Client: The target is the hydrogenase maturation factor HypA from Cyanophyceae: MAELWLMQNLLETAVNRARQLGAHHIHEIKIQIGAASDVTPESLAQAFEVVKNGTIAQDAHLHSEYLPIVCYCATCNVEFQPIDPLYQCPECHQPYCEIRQGQELELNDLEIS

The starting binder is a nanobody, numbered sequentially along its chain: QVQLQESGGGLVQAGGSLRLSCAASRSRGVILSTNWYRQPPGMQRELVATILFNGITDYADSVKGRFTISRDRARNTVYLQMNSLKPEDTGVYYCNAVIYYSRENEPLDYWGQGTQVTVSS

Backbone model:
């Protein structure tokens, strides 16, 4: 449901960019997905197979780069990848450290002709 | 929980400019859109500008060509540049973020406190 809407908007961006470059076909779409987005590569791939029909991306492959959550502890002045849902600093164990990476949902690149 | 903090409002003469900012705290989920609304005195809140997660923007007819919405992803901040201001632009401006969480059936709306913009003739 929400993944269809998300993928439709990502695809619209890809199609618009391809058309601005004078392309007639999209062969590959590369996106970045952050682990904190609550969106999985699998769910977007399923949505893509639905929304691509009837577009210049109909025969395209979707490639996803999955980016980890990176947090920051201001007390210890360190960045870390949390191993737990509380985002605890590995040094001082302070929970709920600031998220600095992992919210991405972006079109990175296209292969067109 | 996303927290939104607006800034940049104030008093300005007609023909002047202001730049509003909406800083969002980082959280889980994805911001589907960030929107600016305004509420003129004695009127209903109205949508002014939208920026989607993919960068697509849209504007109310009354502000097209004068207002520009933009985003700084590094600061997690959305701006509304307001040029050629008119007395009719006077009102309280609100930042709204629509956020998707996979655990929810529907996206959730978050609102800032609002910032006053007053345009004198």
């Amino acid at each position: 449901m929400a993944e269809l809407w998300l993928m439709q908007n990502l695809l619209e961006t890809a199609v618009n960019r391809a058309r601005q470059l004078g392309a007639h076909h999209i062969h590959e779409i590369k996106i970045q997905i952050g682990a904190a987005s609550d969106v999985t590569p699998e769910s977007l791939a399923q949505a893509f197979e639905v929304v691509k029909n009837g577009t210049i991306a109909q025969d395209a492959h979707l490639h996803s780069e999955y980016l980890p959550i990176v947090c920051y502890c201001a007390t210890c002045n360190v960045e870390f990848q949390p191993i737990d849902p509380l985002y605890q600093c590995p040094e001082c164990h302070q929970p709920y450290c600031e998220i600095r990476q992992g919210q991405e949902l972006e079109l990175n690149d296209l292969e067109i002709s | 929980q996303v927290q939104l903090q607006e800034s940049g409002g104030g008093l300005v003469q007609a023909g002047g400019s202001l730049r509003l900012s909406c800083a969002a705290s980082r959280s889980r989920g994805v911001i589907l859109s960030t929107n600016w609304y305004r509420q003129p005195p004695g009127m209903q809140r109205e949508l002014v500008a939208t920026i989607l997660f993919n960068g697509i923007t849209d504007y109310a007819d009354s502000v097209k060509g004068r207002f520009t919405i933009s985003r700084d992803r590094a600061r997690n901040t959305v701006y509304l540049q307001m040029n050629s201001l008119k007395p009719e632009d006077t009102g309280v401006y609100y930042c709204n973020a629509v956020i998707y969480y996979s655990r929810e059936n529907e996206p959730l709306d978050y609102w800032g406190q609002g910032t006053q913009v007053t345009v004198s003739s």

Consultant: Every structure and outcome here is a computed prediction, with no laboratory measurement behind it.

Client: What does P107I, in the binder's CDR3, do to affinity for the target?

Consultant: It raises predicted affinity greatly, and this variant becomes the baseline. Neither proline nor isoleucine touches the target steadily here. Elsewhere, binder R28 gains packing against target D38, while binder Y100 packs against target E3 and binder S102 hydrogen-bonds to it. The effect seems indirect: removing proline's backbone constraint may let the loop settle differently.

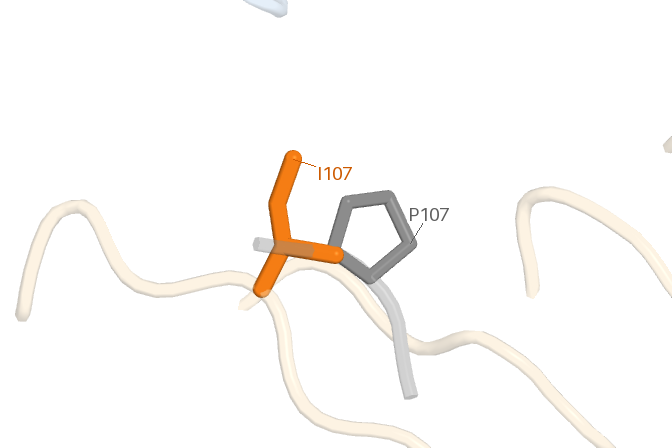
P107I, with the old side chain gray and the new one orange; target residues, blue in these close-ups, are too distant to be drawn. Here and below, any dashes link polar atoms that lie close in one sampled model; some don't hold up in repeat predictions, and the text doesn't count them.

Client: Were the binder to carry S102P, also in CDR3, how would it fare against the baseline?

Consultant: Likely better, so the mutation is carried forward. Proline gives up serine's hydrogen bond to target E3 but still rests against target D38 and V39, and binder R28 hydrogen-bonds to the backbone of target A35. The ring may hold the loop in a shape worth more than the lost bond.

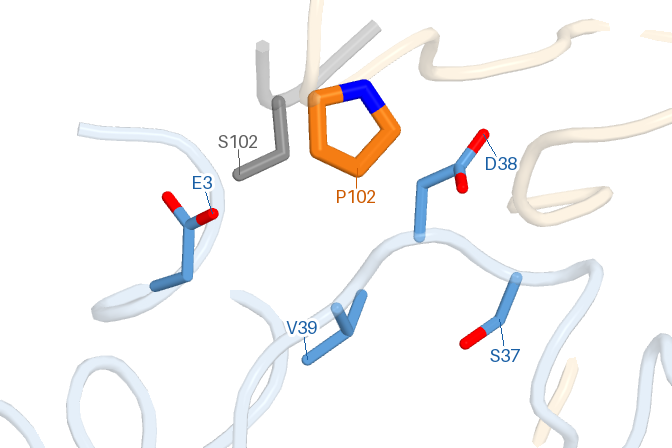
S102P beside target E3, S37, D38 and V39.

Client: With S27M in CDR1, would the binder hold the target more firmly?

Consultant: No, about as firmly in the prediction, so the baseline stands. Serine and methionine both hydrogen-bond to target Q103 through their backbone, and the longer side chain adds no steady contact.

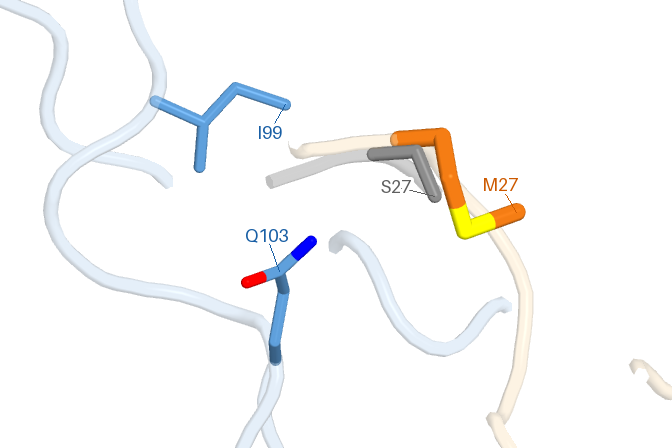
S27M beside target I99 and Q103.

Client: Imagine a variant differing from the baseline only by P102V. How would its affinity compare?

Consultant: It is predicted to be much lower. Valine keeps proline's contact with target D38 but loses target V39, and binder Y100 comes away from target L6. Valine is similarly small and nonpolar, which suggests that proline's restraint on the backbone is what matters.

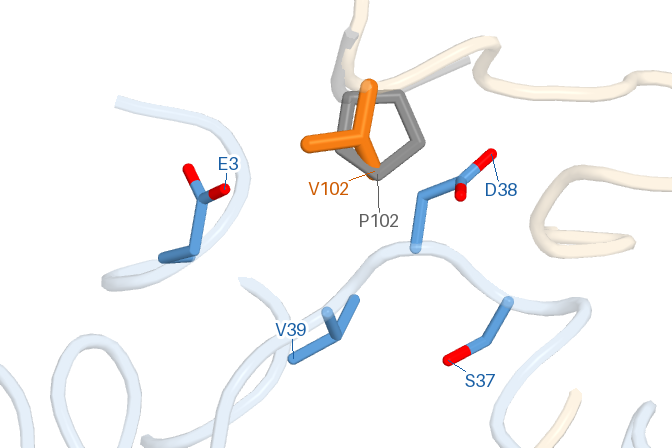
P102V beside target E3, S37, D38 and V39.

Client: Which direction does affinity move with R28E, in CDR1?

Consultant: Sharply downward, by the prediction. The arginine forms a salt bridge with target D38, lies against A36, and hydrogen-bonds to Y87 and the A35 backbone. With glutamate, the binder cannot be placed reliably. Putting a negative charge near an aspartate plausibly compounds the loss of those interactions.

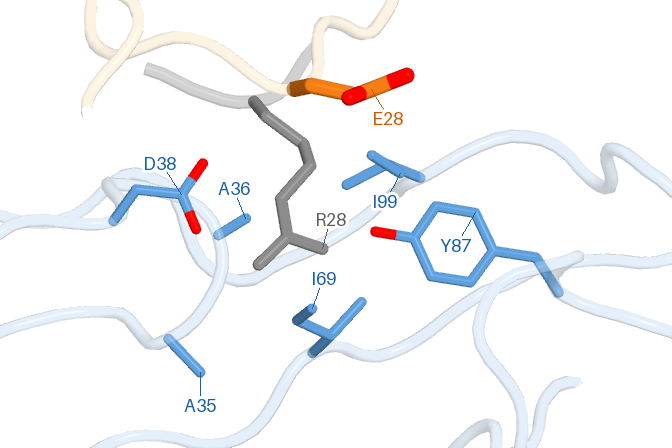
R28E laid onto the earlier design's pose, with target A35, A36, D38, I69, Y87 and I99.

Client: Could L52Y in CDR2, together with Y100H in CDR3, weaken the interaction?

Consultant: Yes, it likely weakens it severely. In the baseline, binder L52 leans on target W5, while binder Y100 lies against target A2, E3 and L6 and hydrogen-bonds to E3. The variant has no dependable binding position. Both mutations alter contacts with the same target helix, and this pair cannot tell us how the blame divides.

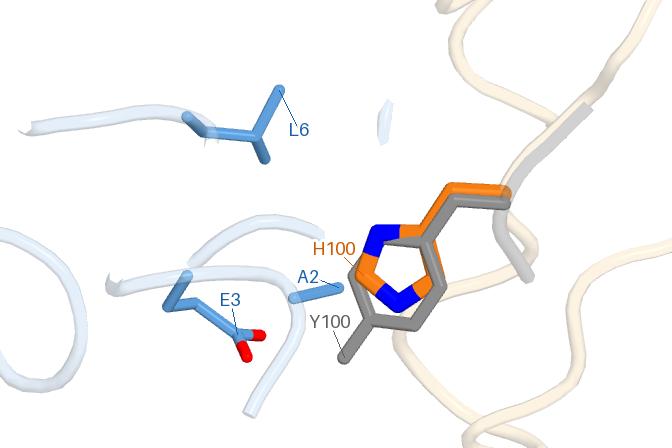
Y100H laid onto the earlier design's pose, with target A2, E3 and L6.

Client: What does L52N do to affinity?

Consultant: It lowers the predicted affinity. Asparagine loses leucine's contact with target W5 and only grazes target N9, while binder L32 loses target L6. A polar amide is probably a poor substitute for leucine against tryptophan's broad ring.

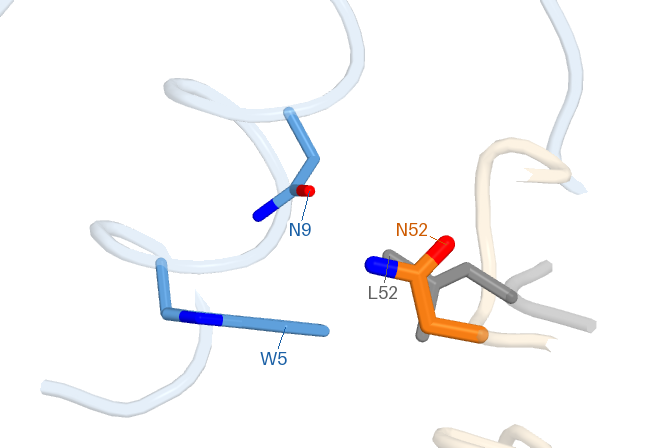
L52N beside target W5 and N9.

Client: How would a binder carrying R26K, in CDR1, fare against the baseline?

Consultant: Likely far worse. The arginine lies along target I99, R100 and Q103, whereas the lysine variant yields no trustworthy pose. Positive charge alone is evidently insufficient. Arginine's flat end may offer a packing surface that lysine lacks.

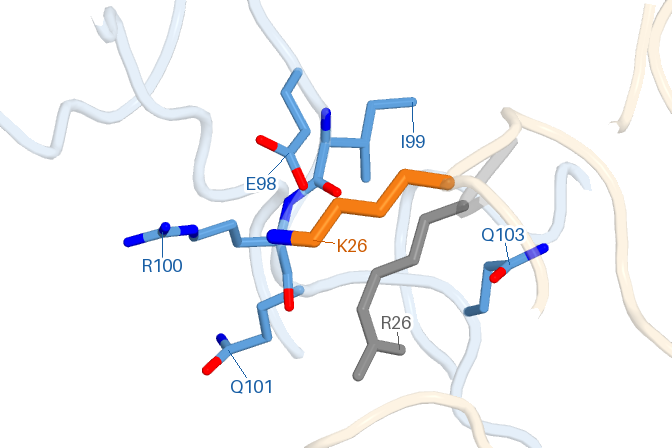
R26K laid onto the earlier design's pose, with target E98, I99, R100, Q101 and Q103.

Client: Would S27T give a firmer hold?

Consultant: No, the modelled hold is much weaker. Threonine keeps serine's backbone hydrogen bond to target Q103, so the contacts don't explain the drop. Since methionine is tolerated, size alone is an unlikely cause; branching next to the backbone might disturb the loop.

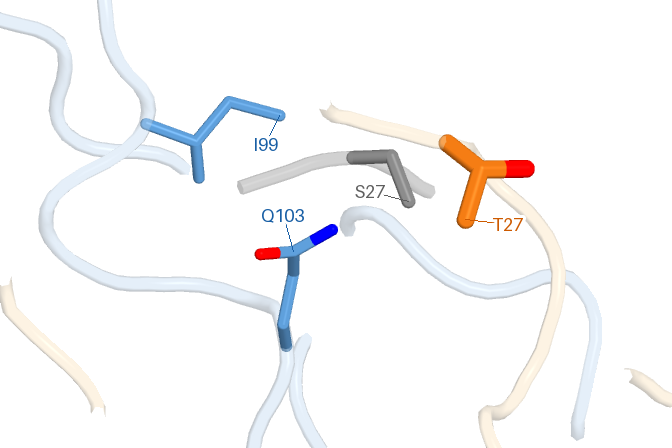
S27T beside target I99 and Q103.

Client: Suppose the only change is L52F. How would affinity compare?

Consultant: Expect it to be far lower. Leucine fits against target W5, but with phenylalanine no convincing complex emerges. Together with the asparagine result, this suggests the site needs a nonpolar side chain of moderate size. An aromatic ring may be too bulky, which could also apply to the earlier tyrosine.

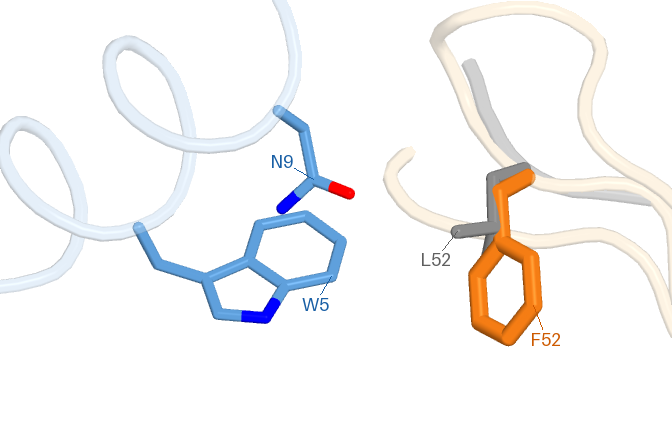
L52F laid onto the earlier design's pose, with target W5 and N9.

Client: Which way does affinity go with R103S, in the binder's CDR3?

Consultant: Steeply downward in the prediction. The arginine sits against target D38 and forms a salt bridge with it, while serine makes no lasting contact. Short and uncharged, it presumably can neither reach nor complement that acidic residue.

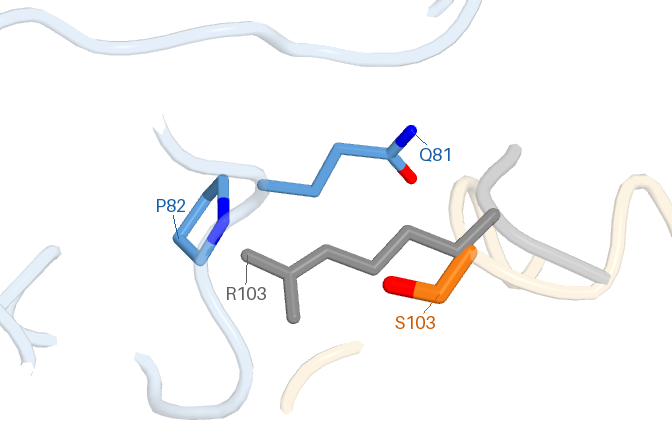
R103S, with the old binder laid onto the new pose and target Q81 and P82 drawn.

Client: Could the binder mutation Y100G weaken the interaction?

Consultant: Yes, probably by a wide margin. Glycine has no side chain to replace tyrosine's packing against target A2, E3 and L6 or its hydrogen bond to E3, and the binder's placement becomes uncertain. The tyrosine looks like an anchor, combining a broad ring with a polar tip.

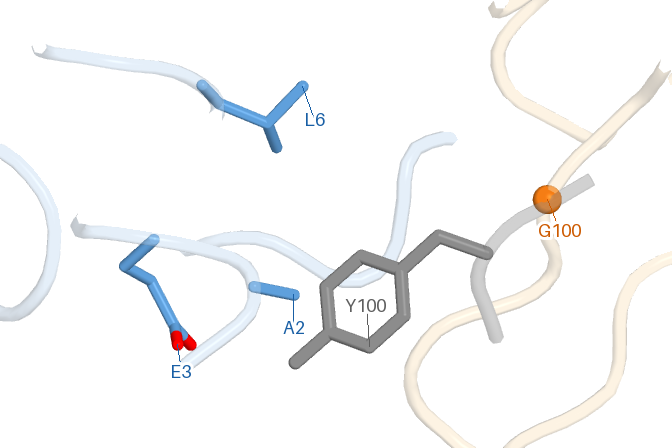
Y100G with target A2, E3 and L6.

Client: What do L32I in CDR1 and P102N in CDR3 do to affinity together?

Consultant: They lower it greatly, as computed. Isoleucine keeps leucine's contact with target W5 but loses L6. Asparagine loses proline's contact with target V39, still touches D38, and hydrogen-bonds to E3 and the D38 backbone. Elsewhere, binder G29 and I31 reach target Q103, but binder R28 loses target A35 and A36, and binder L52 loses W5. New hydrogen bonds apparently fail to repay the lost packing, though neither mutation can be singled out.

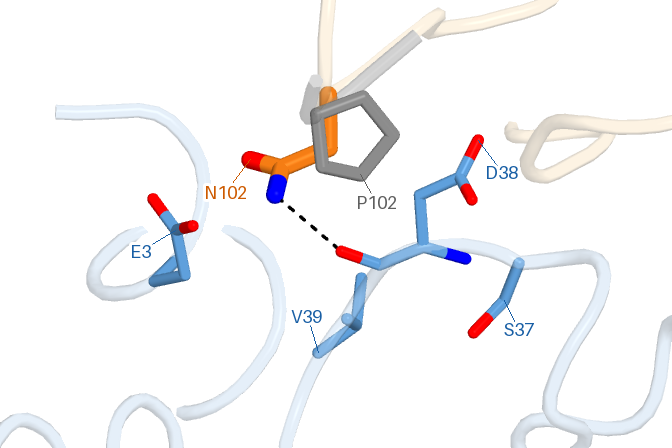
P102N beside target E3, S37, D38 and V39.

Client: Were the binder to carry I31H, in CDR1, how would it fare?

Consultant: Likely much worse than the baseline. Neither residue contacts the target consistently, yet the pose shifts. Binder N54 loses its hydrogen bond to target T13, and binder R73, in the framework, loses its salt bridge with target E106. The isoleucine may support the loop shape that aligns the binder.

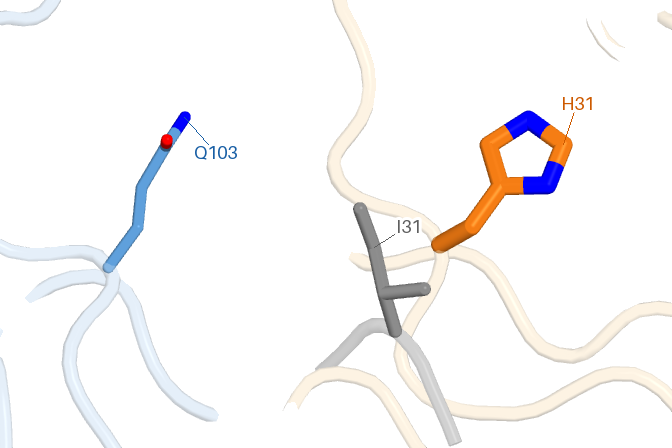
I31H near target Q103.

Client: With R28L, would the binder hold on more firmly?

Consultant: No, far less firmly according to the prediction, and no credible pose is found. Leucine cannot reproduce arginine's salt bridge with target D38 or its hydrogen bonds to target Y87 and A35. Because a neutral replacement also fares badly, repulsion is probably not the whole story for glutamate: arginine's own interactions seem to be needed.

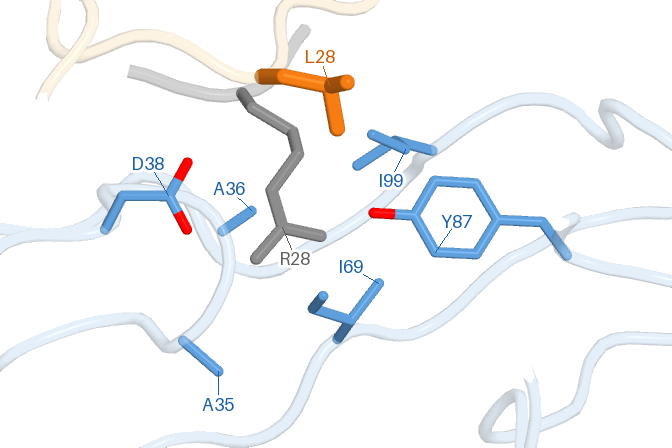
R28L laid onto the earlier design's pose, with target A35, A36, D38, I69, Y87 and I99.

Client: Imagine a variant with R26Y in CDR1 and I56V in CDR2. How would its affinity compare?

Consultant: Predicted affinity is higher, and both mutations enter the baseline. Tyrosine gives up arginine's contacts with target I99 and R100, but lies against target Q103 and adds a backbone hydrogen bond to it. Binder S27 switches from Q103 to target Y87, framework N76 hydrogen-bonds to Q103, and binder R28 releases target A35 and A36. Isoleucine at binder position 56 only brushes target N9 and E12, and valine makes no steady contact. The rearrangement around CDR1 is a plausible source of the gain, but neither mutation is tested alone.

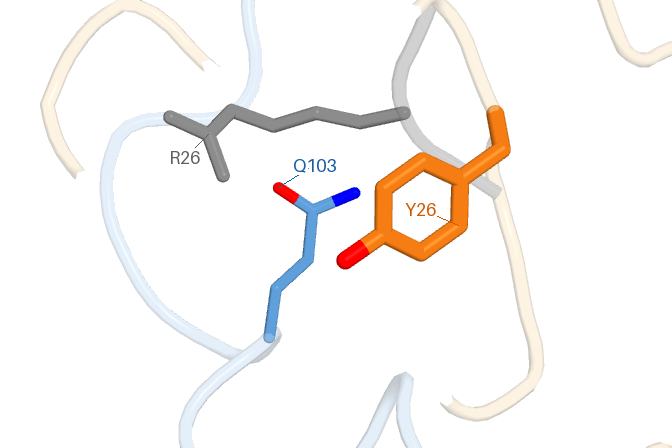
R26Y beside target Q103, with the old binder laid onto the new pose.

Client: Which direction does affinity move with S27H in CDR1 plus N54D in CDR2?

Consultant: Downward, in the prediction. Serine rests against target Y87 with a backbone hydrogen bond; histidine only skims target A36, Y87 and Q103. Asparagine hydrogen-bonds to target T13 and the N9 backbone, whereas aspartate, lacking the amide donor, scarcely meets either. Binder Y26 moves from Q103 to target Y87 and Y96, and binder N76 also loses Q103, although binder R28 regains target A35. Either mutation, or both, could be responsible.

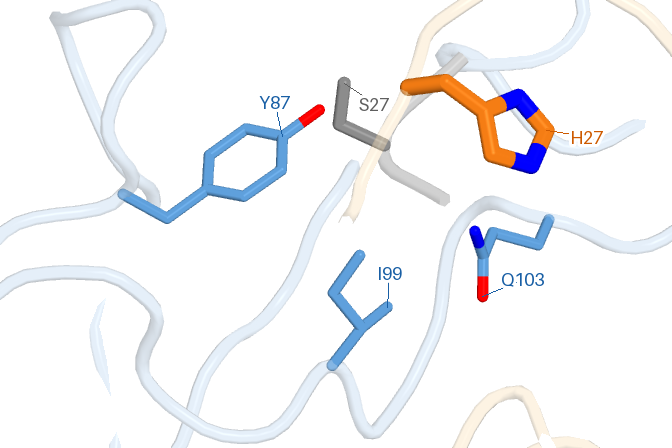
S27H beside target Y87, I99 and Q103.

Client: Could P102R weaken the interaction?

Consultant: Yes, it is expected to weaken it greatly. Arginine gains a salt bridge with target E3 and still touches D38, but loses proline's contact with V39. In CDR1, Y26 leaves target Q103, and S27 trades target Y87 for Q103. As with valine, loop shape seems to matter, and an added charge pair does not compensate.

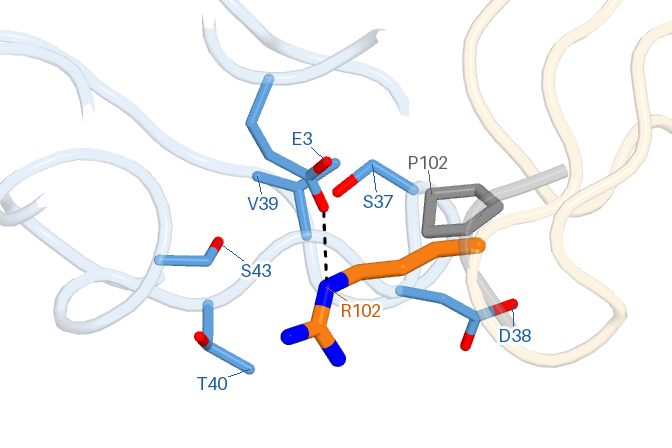
P102R beside target E3, S37, D38, V39, T40 and S43.

Client: Which design comes out best overall?

Consultant: The one carrying P107I, S102P, R26Y and I56V. It has a confidently modelled interface and is predicted to bind far better than the starting nanobody.

Its sequence is: QVQLQESGGGLVQAGGSLRLSCAASYSRGVILSTNWYRQPPGMQRELVATILFNGVTDYADSVKGRFTISRDRARNTVYLQMNSLKPEDTGVYYCNAVIYYPRENEILDYWGQGTQVTVSS

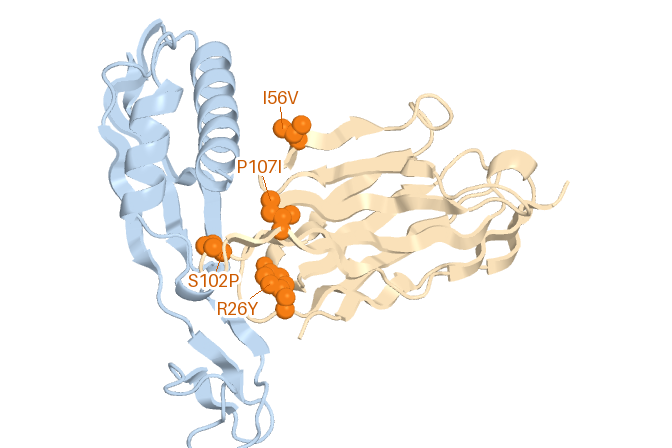
The final complex, with the target pale blue, the binder pale orange and side chains that differ from the start as orange spheres.

Client: What does this target want from a binder?

Consultant: The predictions favor nonpolar coverage of the target's first helix. Binder L32 and L52 meet target W5, binder F53 spans W5, L6, N9, L10 and L105, and binder Y100 covers A2, E3 and L6. At the polar edges, binder N54 hydrogen-bonds to target N9 and T13, and binder R73 pairs with target E106. F53 and R73 are never varied, so their importance is inferred from contacts.

Target D38 favors arginine at binder positions 28 and 103, with proline at 102 resting beside it and V39. In CDR1, Y26 and S27 suit target Q103 and Y87, with tyrosine's benefit seen only alongside V56. Away from direct contact, isoleucine is favored at binder positions 31 and 107.

The predictions argue against replacing those two arginines, removing Y100's ring, making position 52 aromatic or polar, and using lysine at 26 or threonine at 27. They also discourage trading P102 for an extra hydrogen bond or salt bridge, since the variants that do so lose packing and predicted affinity.